# Changing a minibinder against a nematode SKP1 domain

A phenylalanine one step from the target's C terminus stood out in this site, with side chains from the minibinder's first and last helices gathered around it. The target was a SKP1 component POZ domain-containing protein from Steinernema hermaphroditum, and the binder had 94 residues. All structures and binding changes here were predicted by a computational model, not observed.

Target sequence: MAFYLLETSDKQILKISPEALKMSAVLKATLNFYEQMGDSNENRTLKLLEVDSRTATKIVEYCEKFHEKKAVQSYHDLPKEELAFFTMDFGDLVQFANAVNYLAIDKAFKHVCKYINYTYVRYKTTEEIRRTFFQ

Starting binder: QQISAAPFLLAVLADPDVLKAYNDGGDDDDDDDDDDDVDELFDELMKEVRKAENDPKKLKKLLKKILKARPKVYGEDVSEEEIDEFVDAMMKSA

The two are predicted to dock like this:
Amino acid sequence: MAFYLLETSDKQILKISPEALKMSAVLKATLNFYEQMGDSNENRTLKLLEVDSRTATKIVEYCEKFHEKKAVQSYHDLPKEELAFFTMDFGDLVQFANAVNYLAIDKAFKHVCKYINYTYVRYKTTEEIRRTFFQ
Amino acid sequence: QQISAAPFLLAVLADPDVLKAYNDGGDDDDDDDDDDDVDELFDELMKEVRKAENDPKKLKKLLKKILKARPKVYGEDVSEEEIDEFVDAMMKSA
């Protein structure tokens, strides 16, 4: 079974399957670039210059769980499994969202945006939202 | 942590009903599938936001437009002062 390695900004190594990796347009492009430059087997490590291991672990977890699932269809009630995945401190959610946007994992980005909207934005006043995001 | 970029904030503010109000200038005879249309509206918003990323005046306009569309959907009575405070907070954090 083939795996790629991700080196995080804090120098930790994570494994990711090829199918999960392909959710990221940025990482796909990086692999294509390595192939053009005469790739070797030891160049199967992709560096995440802006993503630490705490965030990268959640991203890998997302990609391994959701690469075979259809895109999140609705902003309505989210399934309990998906709510459990995104249950984390708000700061961690923001870091997750920024990282998947940076890595161009569009499915994850739309998913976390729907979660944040449903959890912190929908049914809130404009002032409550401002306080949540800007204190 | 603060929101690191305006695109993320705009994306989370624009739920399906707000996106429809943001893009619908009036009567809209939509014959297409609603779920697919929401993803298209989201993608179109994100293209517009990313084009405006280095233009603070356009980003302010986009945020104000979304914030004004939101009360129409939720029935909130929001003042221009509250909208201006939100916009100023976003621009200071960006």

That phenylalanine was target F134. Binder helix 1 lay along the neighboring F133, I116 and F109, helix 3 faced F109 and K110, and the loop before helix 5 met T126. Each variant was compared with the parent sequence, meaning the best design up to that point.

## P7N

Binder P7, in helix 1, had no stable contact with the target. With P7N, the binder was predicted to grip the target better. The asparagine hydrogen-bonded to target N98 and N101 and rested against F109. Reaching these neighbors, or simply removing proline from a helix, may have helped. This variant became the parent sequence.

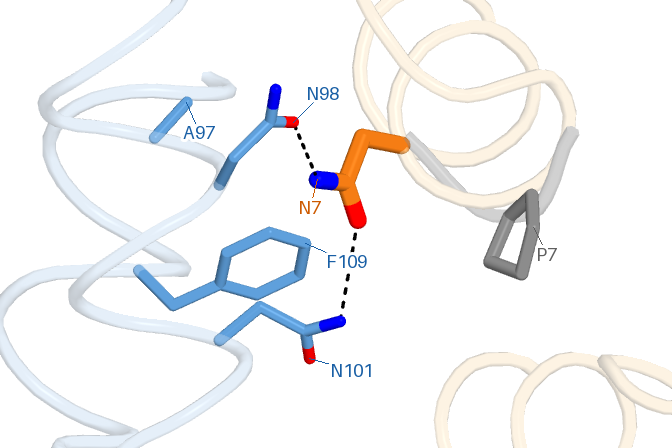
P7N near target A97, N98, N101 and F109, with the old side chain gray, the new one orange and target residues blue. These views use one predicted model apiece and draw its polar contacts as dashes; the text counts only contacts that most of the models share.

## A14Y

Binder A14, in the loop after helix 1, touched target C113, K114 and N117. For the binder carrying A14Y, predicted association was on par with the parent sequence. The ring reached target Y75 and K110 but gave up N117, apparently an even trade, and was not kept.

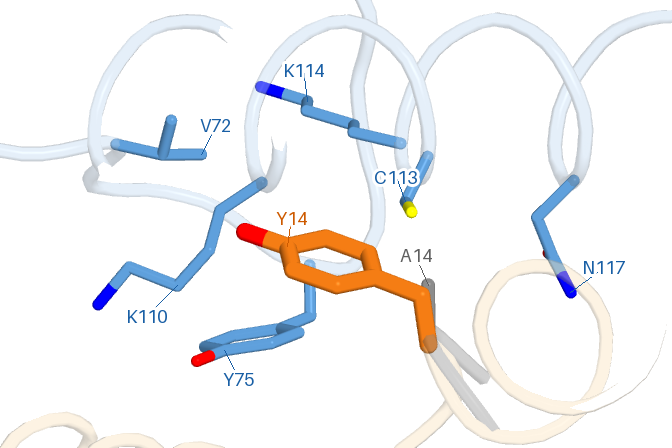
A14Y with target Y75, K110, C113, K114 and N117.

## P16A

Binder P16, in helix 2, leaned on target Y75. P16A appeared inconsequential for predicted binding and was set aside. Alanine only grazed target Y75 and H76, suggesting that the proline's contact had contributed little.

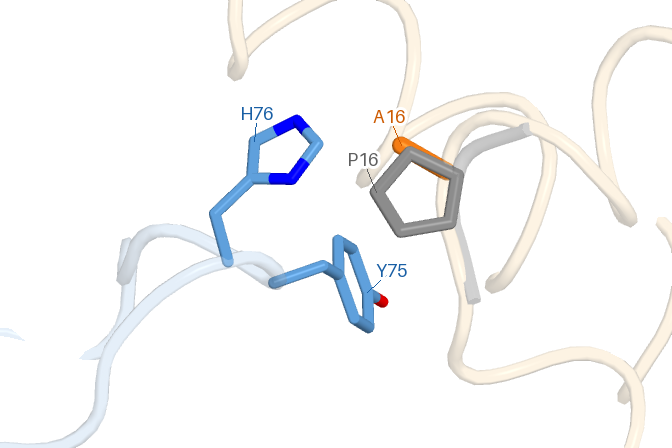
P16A beside target Y75 and H76.

## A14I + R50W

Binder A14 sat against target C113, K114 and N117, while R50 in helix 3 hydrogen-bonded to N101 and formed a salt bridge with D106. A14I + R50W seemed to diminish modelled affinity and was dropped. Both new side chains made only glancing contact. Lost packing or lost polar partners could have been responsible, since the changes were not separated.

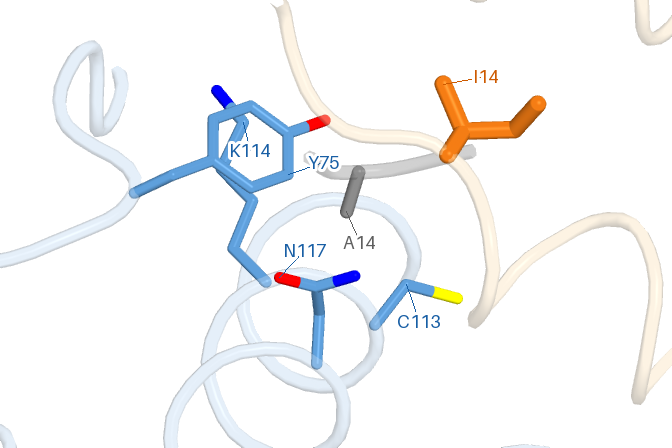
A14I with target Y75, C113, K114 and N117.

## A11L

Binder A11, in helix 1, touched target I116, and its backbone hydrogen-bonded to N117. A11L was flagged as a possible no-op for predicted affinity. Leucine kept those contacts and added target C113 and F133, but the binder's N terminus lost its hold on Q95, F133 and F134, perhaps cancelling the benefit. Alanine stayed.

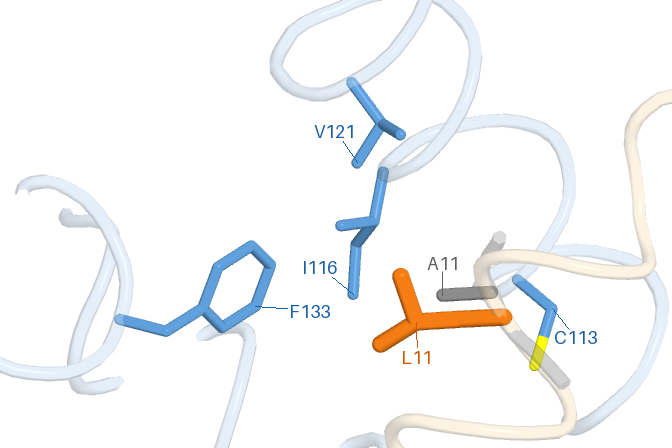
A11L among target C113, I116, V121 and F133.

## Q1Y + E76H

Binder Q1 lay against target Q95. Binder E76, in the loop before helix 5, nestled against target T125 and T126 and hydrogen-bonded to both backbone and side chain of T126. The likely effect of Q1Y + E76H, as computed, was weaker binding. Tyrosine still touched Q95, but histidine exchanged the threonine contacts for a hydrogen bond to the target K124 backbone. That made E76H the more plausible cause, though neither change was isolated or kept.

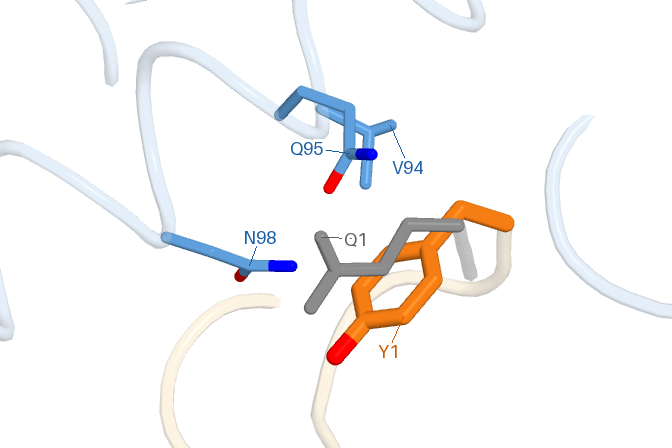
Q1Y near target V94, Q95 and N98.

## I3V + L10F

Binder I3, in the N-terminal loop, contacted target V94 and F133, and L10 in helix 1 contacted F109. With I3V + L10F, the binder was expected to grip the target about the same. Valine only brushed the surface and phenylalanine found no lasting partner. Binder F8 gained contact with target V94, A97 and I116, possibly compensating. The parent sequence stood.

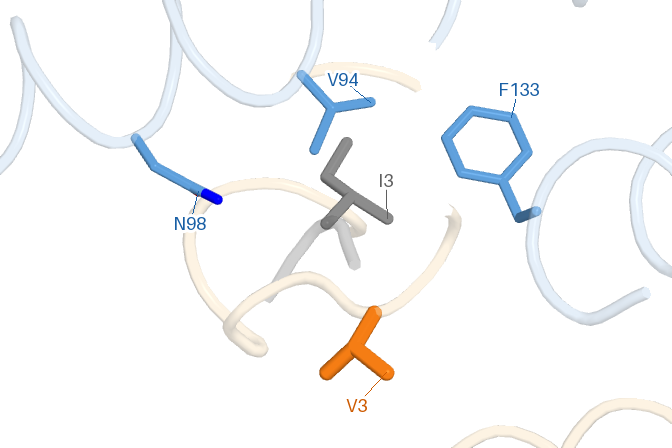
I3V beside target V94, N98 and F133.

## E76S

Binder E76 held target T125 and T126 through packing and hydrogen bonds to the latter. For the binder carrying E76S, predicted association was disfavored relative to the parent sequence, even with new salt bridges from binder D15 and D17 to target R122. Serine made no persistent contact. Target T126 begins a helix, where exposed backbone NH groups welcome a carboxylate, and neither serine nor histidine could supply one. Glutamate was retained.

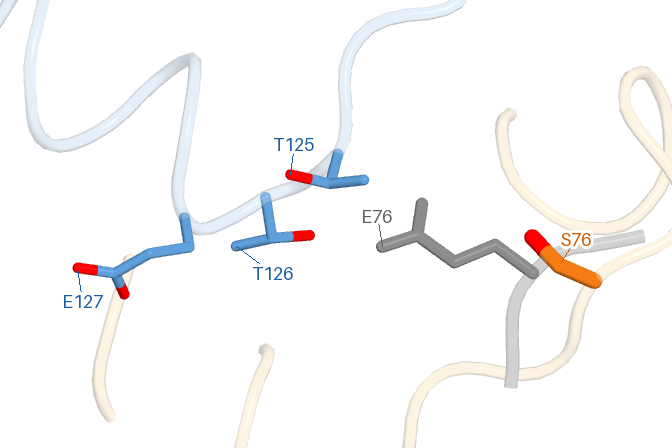
E76S facing target T125, T126 and E127.

## Q2M + E53L

Binder Q2 hydrogen-bonded to the target F133 backbone and touched F134, while E53 in helix 3 skimmed N101. Q2M + E53L appeared detrimental to predicted binding and was discarded. Methionine merely grazed target N98, and leucine made no stable contact. The Q2 contacts had also vanished with A11L at no net cost, so their loss was an incomplete explanation.

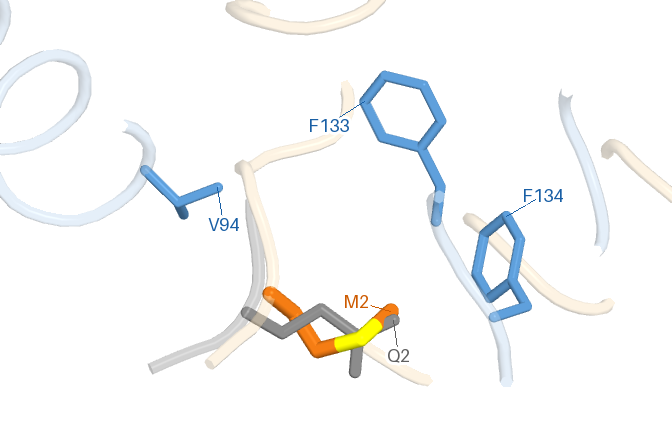
Q2M with target V94, F133 and F134.

## R70Q

Binder R70, in helix 4, hydrogen-bonded to the backbone of target V121 and K124 and lay against I129. R70Q seemed to leave computed affinity intact. Glutamine scarcely reached V121, so the arginine's bonds were apparently dispensable here, perhaps because water could replace them. The change was not carried forward.

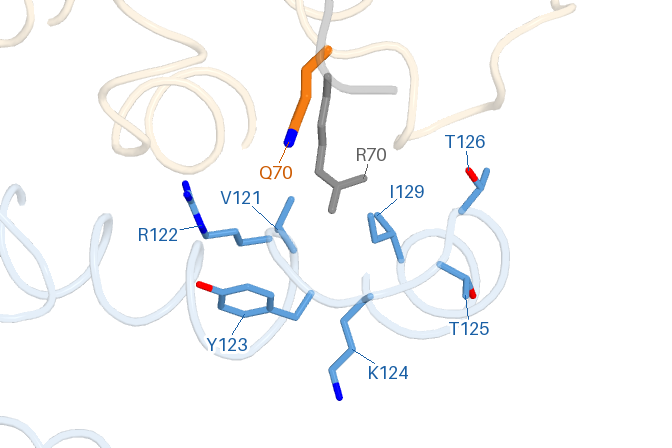
R70Q along target V121 through T126 and I129.

## N7T + D39E

Binder N7 hydrogen-bonded to target N98 and N101 and touched F109, while D39 in helix 3 contacted and hydrogen-bonded to Y75. N7T + D39E was flagged for a possible gain in predicted affinity. Threonine kept only the F109 contact, and the longer glutamate formed salt bridges with target K110 and K114. Charge pairing was a plausible reason, although neither change was tested alone, and the asparagine's hydrogen bonds were evidently not essential. Both changes entered the parent sequence.

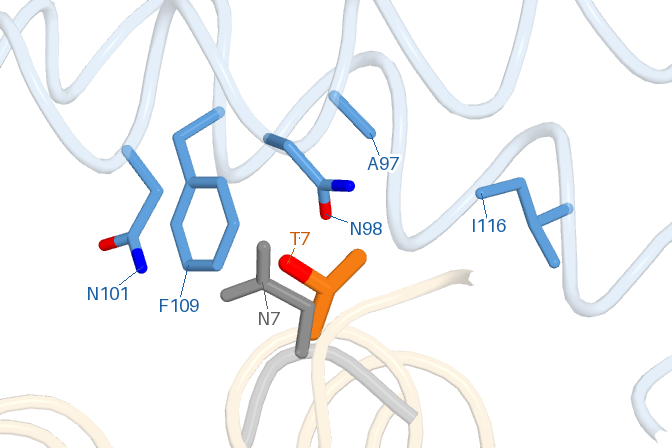
N7T with target A97, N98, N101, F109 and I116.

## I3M + M90A

Binder I3 touched target V94, F133 and F134, and M90 in helix 5 also touched F134. The predicted effect of I3M + M90A was stronger binding. The binder shifted on the target, and M3 settled against target A97, N98, N101 and F109, its backbone hydrogen-bonding to N98. Binder A90 still met F134, now joined by A5. Flexible methionine may have suited its new niche, or the smaller alanine may have allowed the shift. The pair was carried forward.

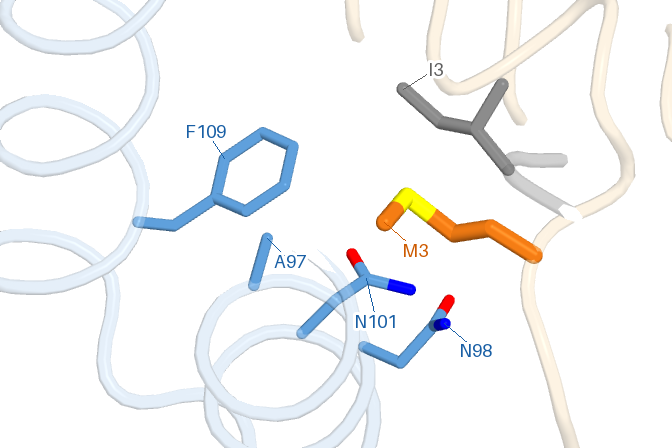
I3M with target A97, N98, N101 and F109, the old binder overlaid on the new pose.

## R50Q

Binder R50 hydrogen-bonded to target N101. With R50Q, the modelled binder gripped the target about the same. Glutamine had no stable contact, suggesting that the bond was worth little in this pose. The parent sequence was unchanged.

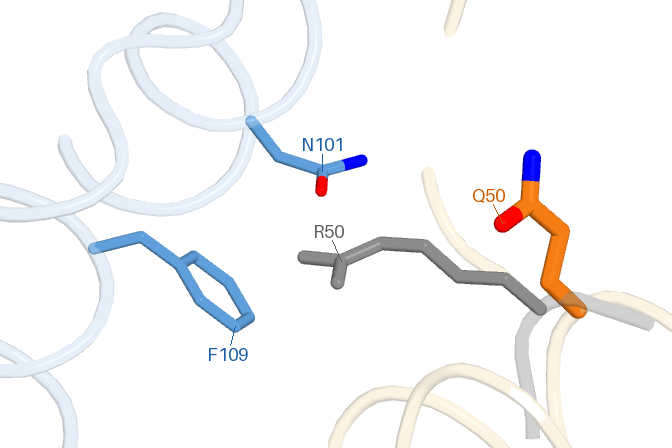
R50Q near target N101 and F109.

## T7N + R70H

Binder T7 by now had no lasting target contact, while R70 still bonded to the target V121 and K124 backbone and touched I129. For the binder carrying T7N + R70H, computed association was disfavored relative to the parent sequence. Asparagine regained target N98, N101 and F109, and histidine kept only I129. The pose moved, and binder M3 lost target A97 and its backbone bond to N98. Since R70Q had been tolerated earlier, competition between N7 and M3 for one niche was a plausible, untested explanation. Neither change was kept.

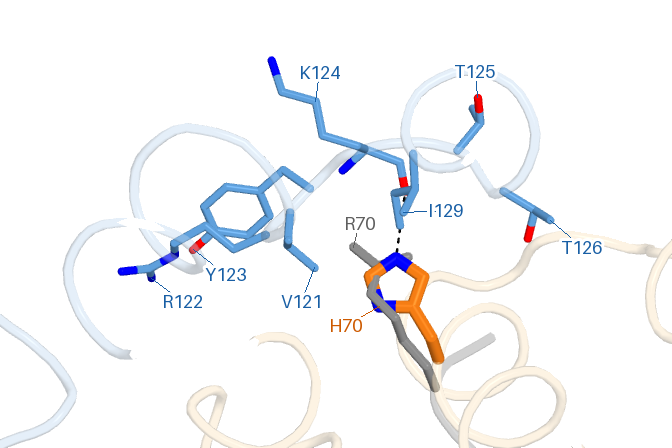
R70H along target V121 through T126 and I129.

## Q2A + R70Y

Binder Q2 now rested on target N98, and R70 engaged V121, K124 and I129. Q2A + R70Y appeared detrimental to binding in the prediction and was dropped. The A2 backbone bonded to target N98, and tyrosine preserved the arginine's contacts. However, the pose shifted and binder M3 left target A97 and N98 for V94 and F133, which may have mattered more.

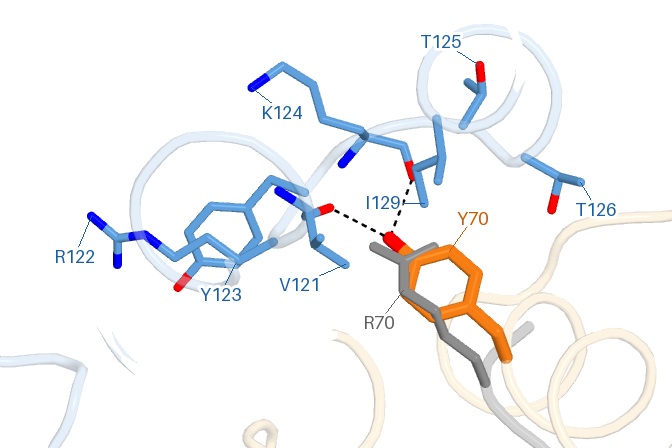
R70Y along target V121 through T126 and I129.

## F8L + L9K

In helix 1, binder F8 lay among target V94, A97, I116 and F133, and L9 covered F133 and F134. F8L + L9K seemed to diminish predicted affinity sharply and was rejected. Leucine reached only target A97 and F109, lysine touched only F134, and binder M3 again lost its backbone bond. Shrinking an aromatic anchor while placing a charge beside hydrophobic rings probably disrupted the core of the interface, though each change's share was unknown.

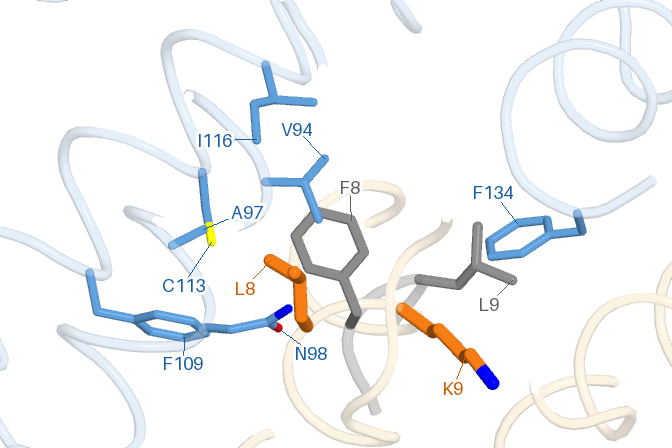
F8L + L9K with target V94, A97, N98, F109, C113, I116 and F134.

## Q1I + E39Y

Binder Q1 grazed target E50 and Y102, and E39 formed a salt bridge with K110. Q1I + E39Y was flagged for a possible loss of predicted affinity and was not kept. Isoleucine only brushed the target. Tyrosine bonded to the backbone of target Q73 and S74 and lay against Q73 and Y75. The salt bridge was gone, and a shifted pose again displaced binder M3 from target A97 and N98; either could have contributed.

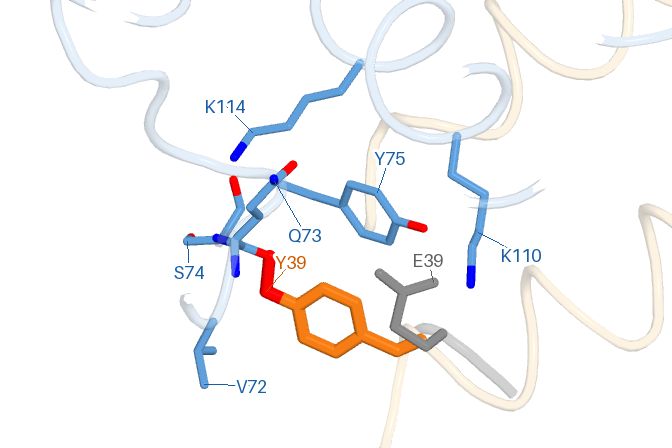
E39Y with target V72, Q73, S74, Y75, K110 and K114.

## The resulting design

The best design overall carried I3M + P7T + D39E + M90A relative to the start. It was predicted to bind far better than the starting binder, with a confidently modelled interface.

Final binder: QQMSAATFLLAVLADPDVLKAYNDGGDDDDDDDDDDDVEELFDELMKEVRKAENDPKKLKKLLKKILKARPKVYGEDVSEEEIDEFVDAAMKSA

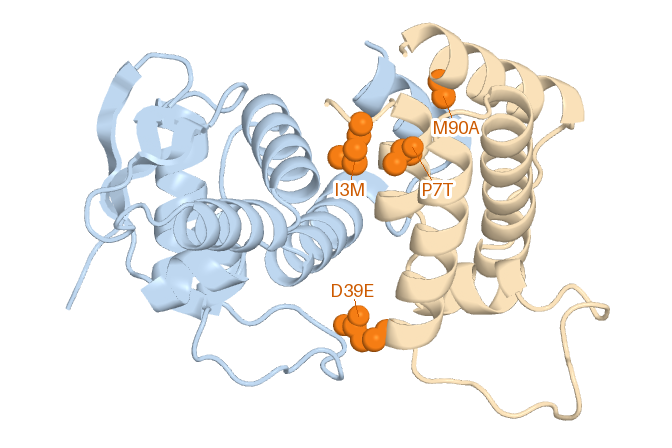
The final complex, target pale blue and binder pale orange, with side chains that differ from the start as orange spheres.

## What this target wants

The predictions favored hydrophobic coverage of target V94, A97, I116, F133 and F134, centered on an aromatic residue at binder position 8 and a nonpolar one at 9. Binder V12, F42, M46 and F86 extended that coverage to target F109, C113 and I129, but were never varied. Methionine at binder position 3, introduced with alanine at 90, was favored in a pose that placed it against target A97, N98, N101 and F109.

Among polar contacts, the predictions favored glutamate at binder position 76 against target T126 and, less certainly, glutamate at 39 near K110. Binder positions 16, 50 and 70 tolerated smaller side chains, while added bulk at 11 or 14 brought no gain.

The predictions argued against removing the carboxylate at binder position 76, combining a smaller residue at 8 with a charge at 9, or making changes that dislodged M3. New contacts at the rim, such as salt bridges to target R122, did not make up for losses elsewhere.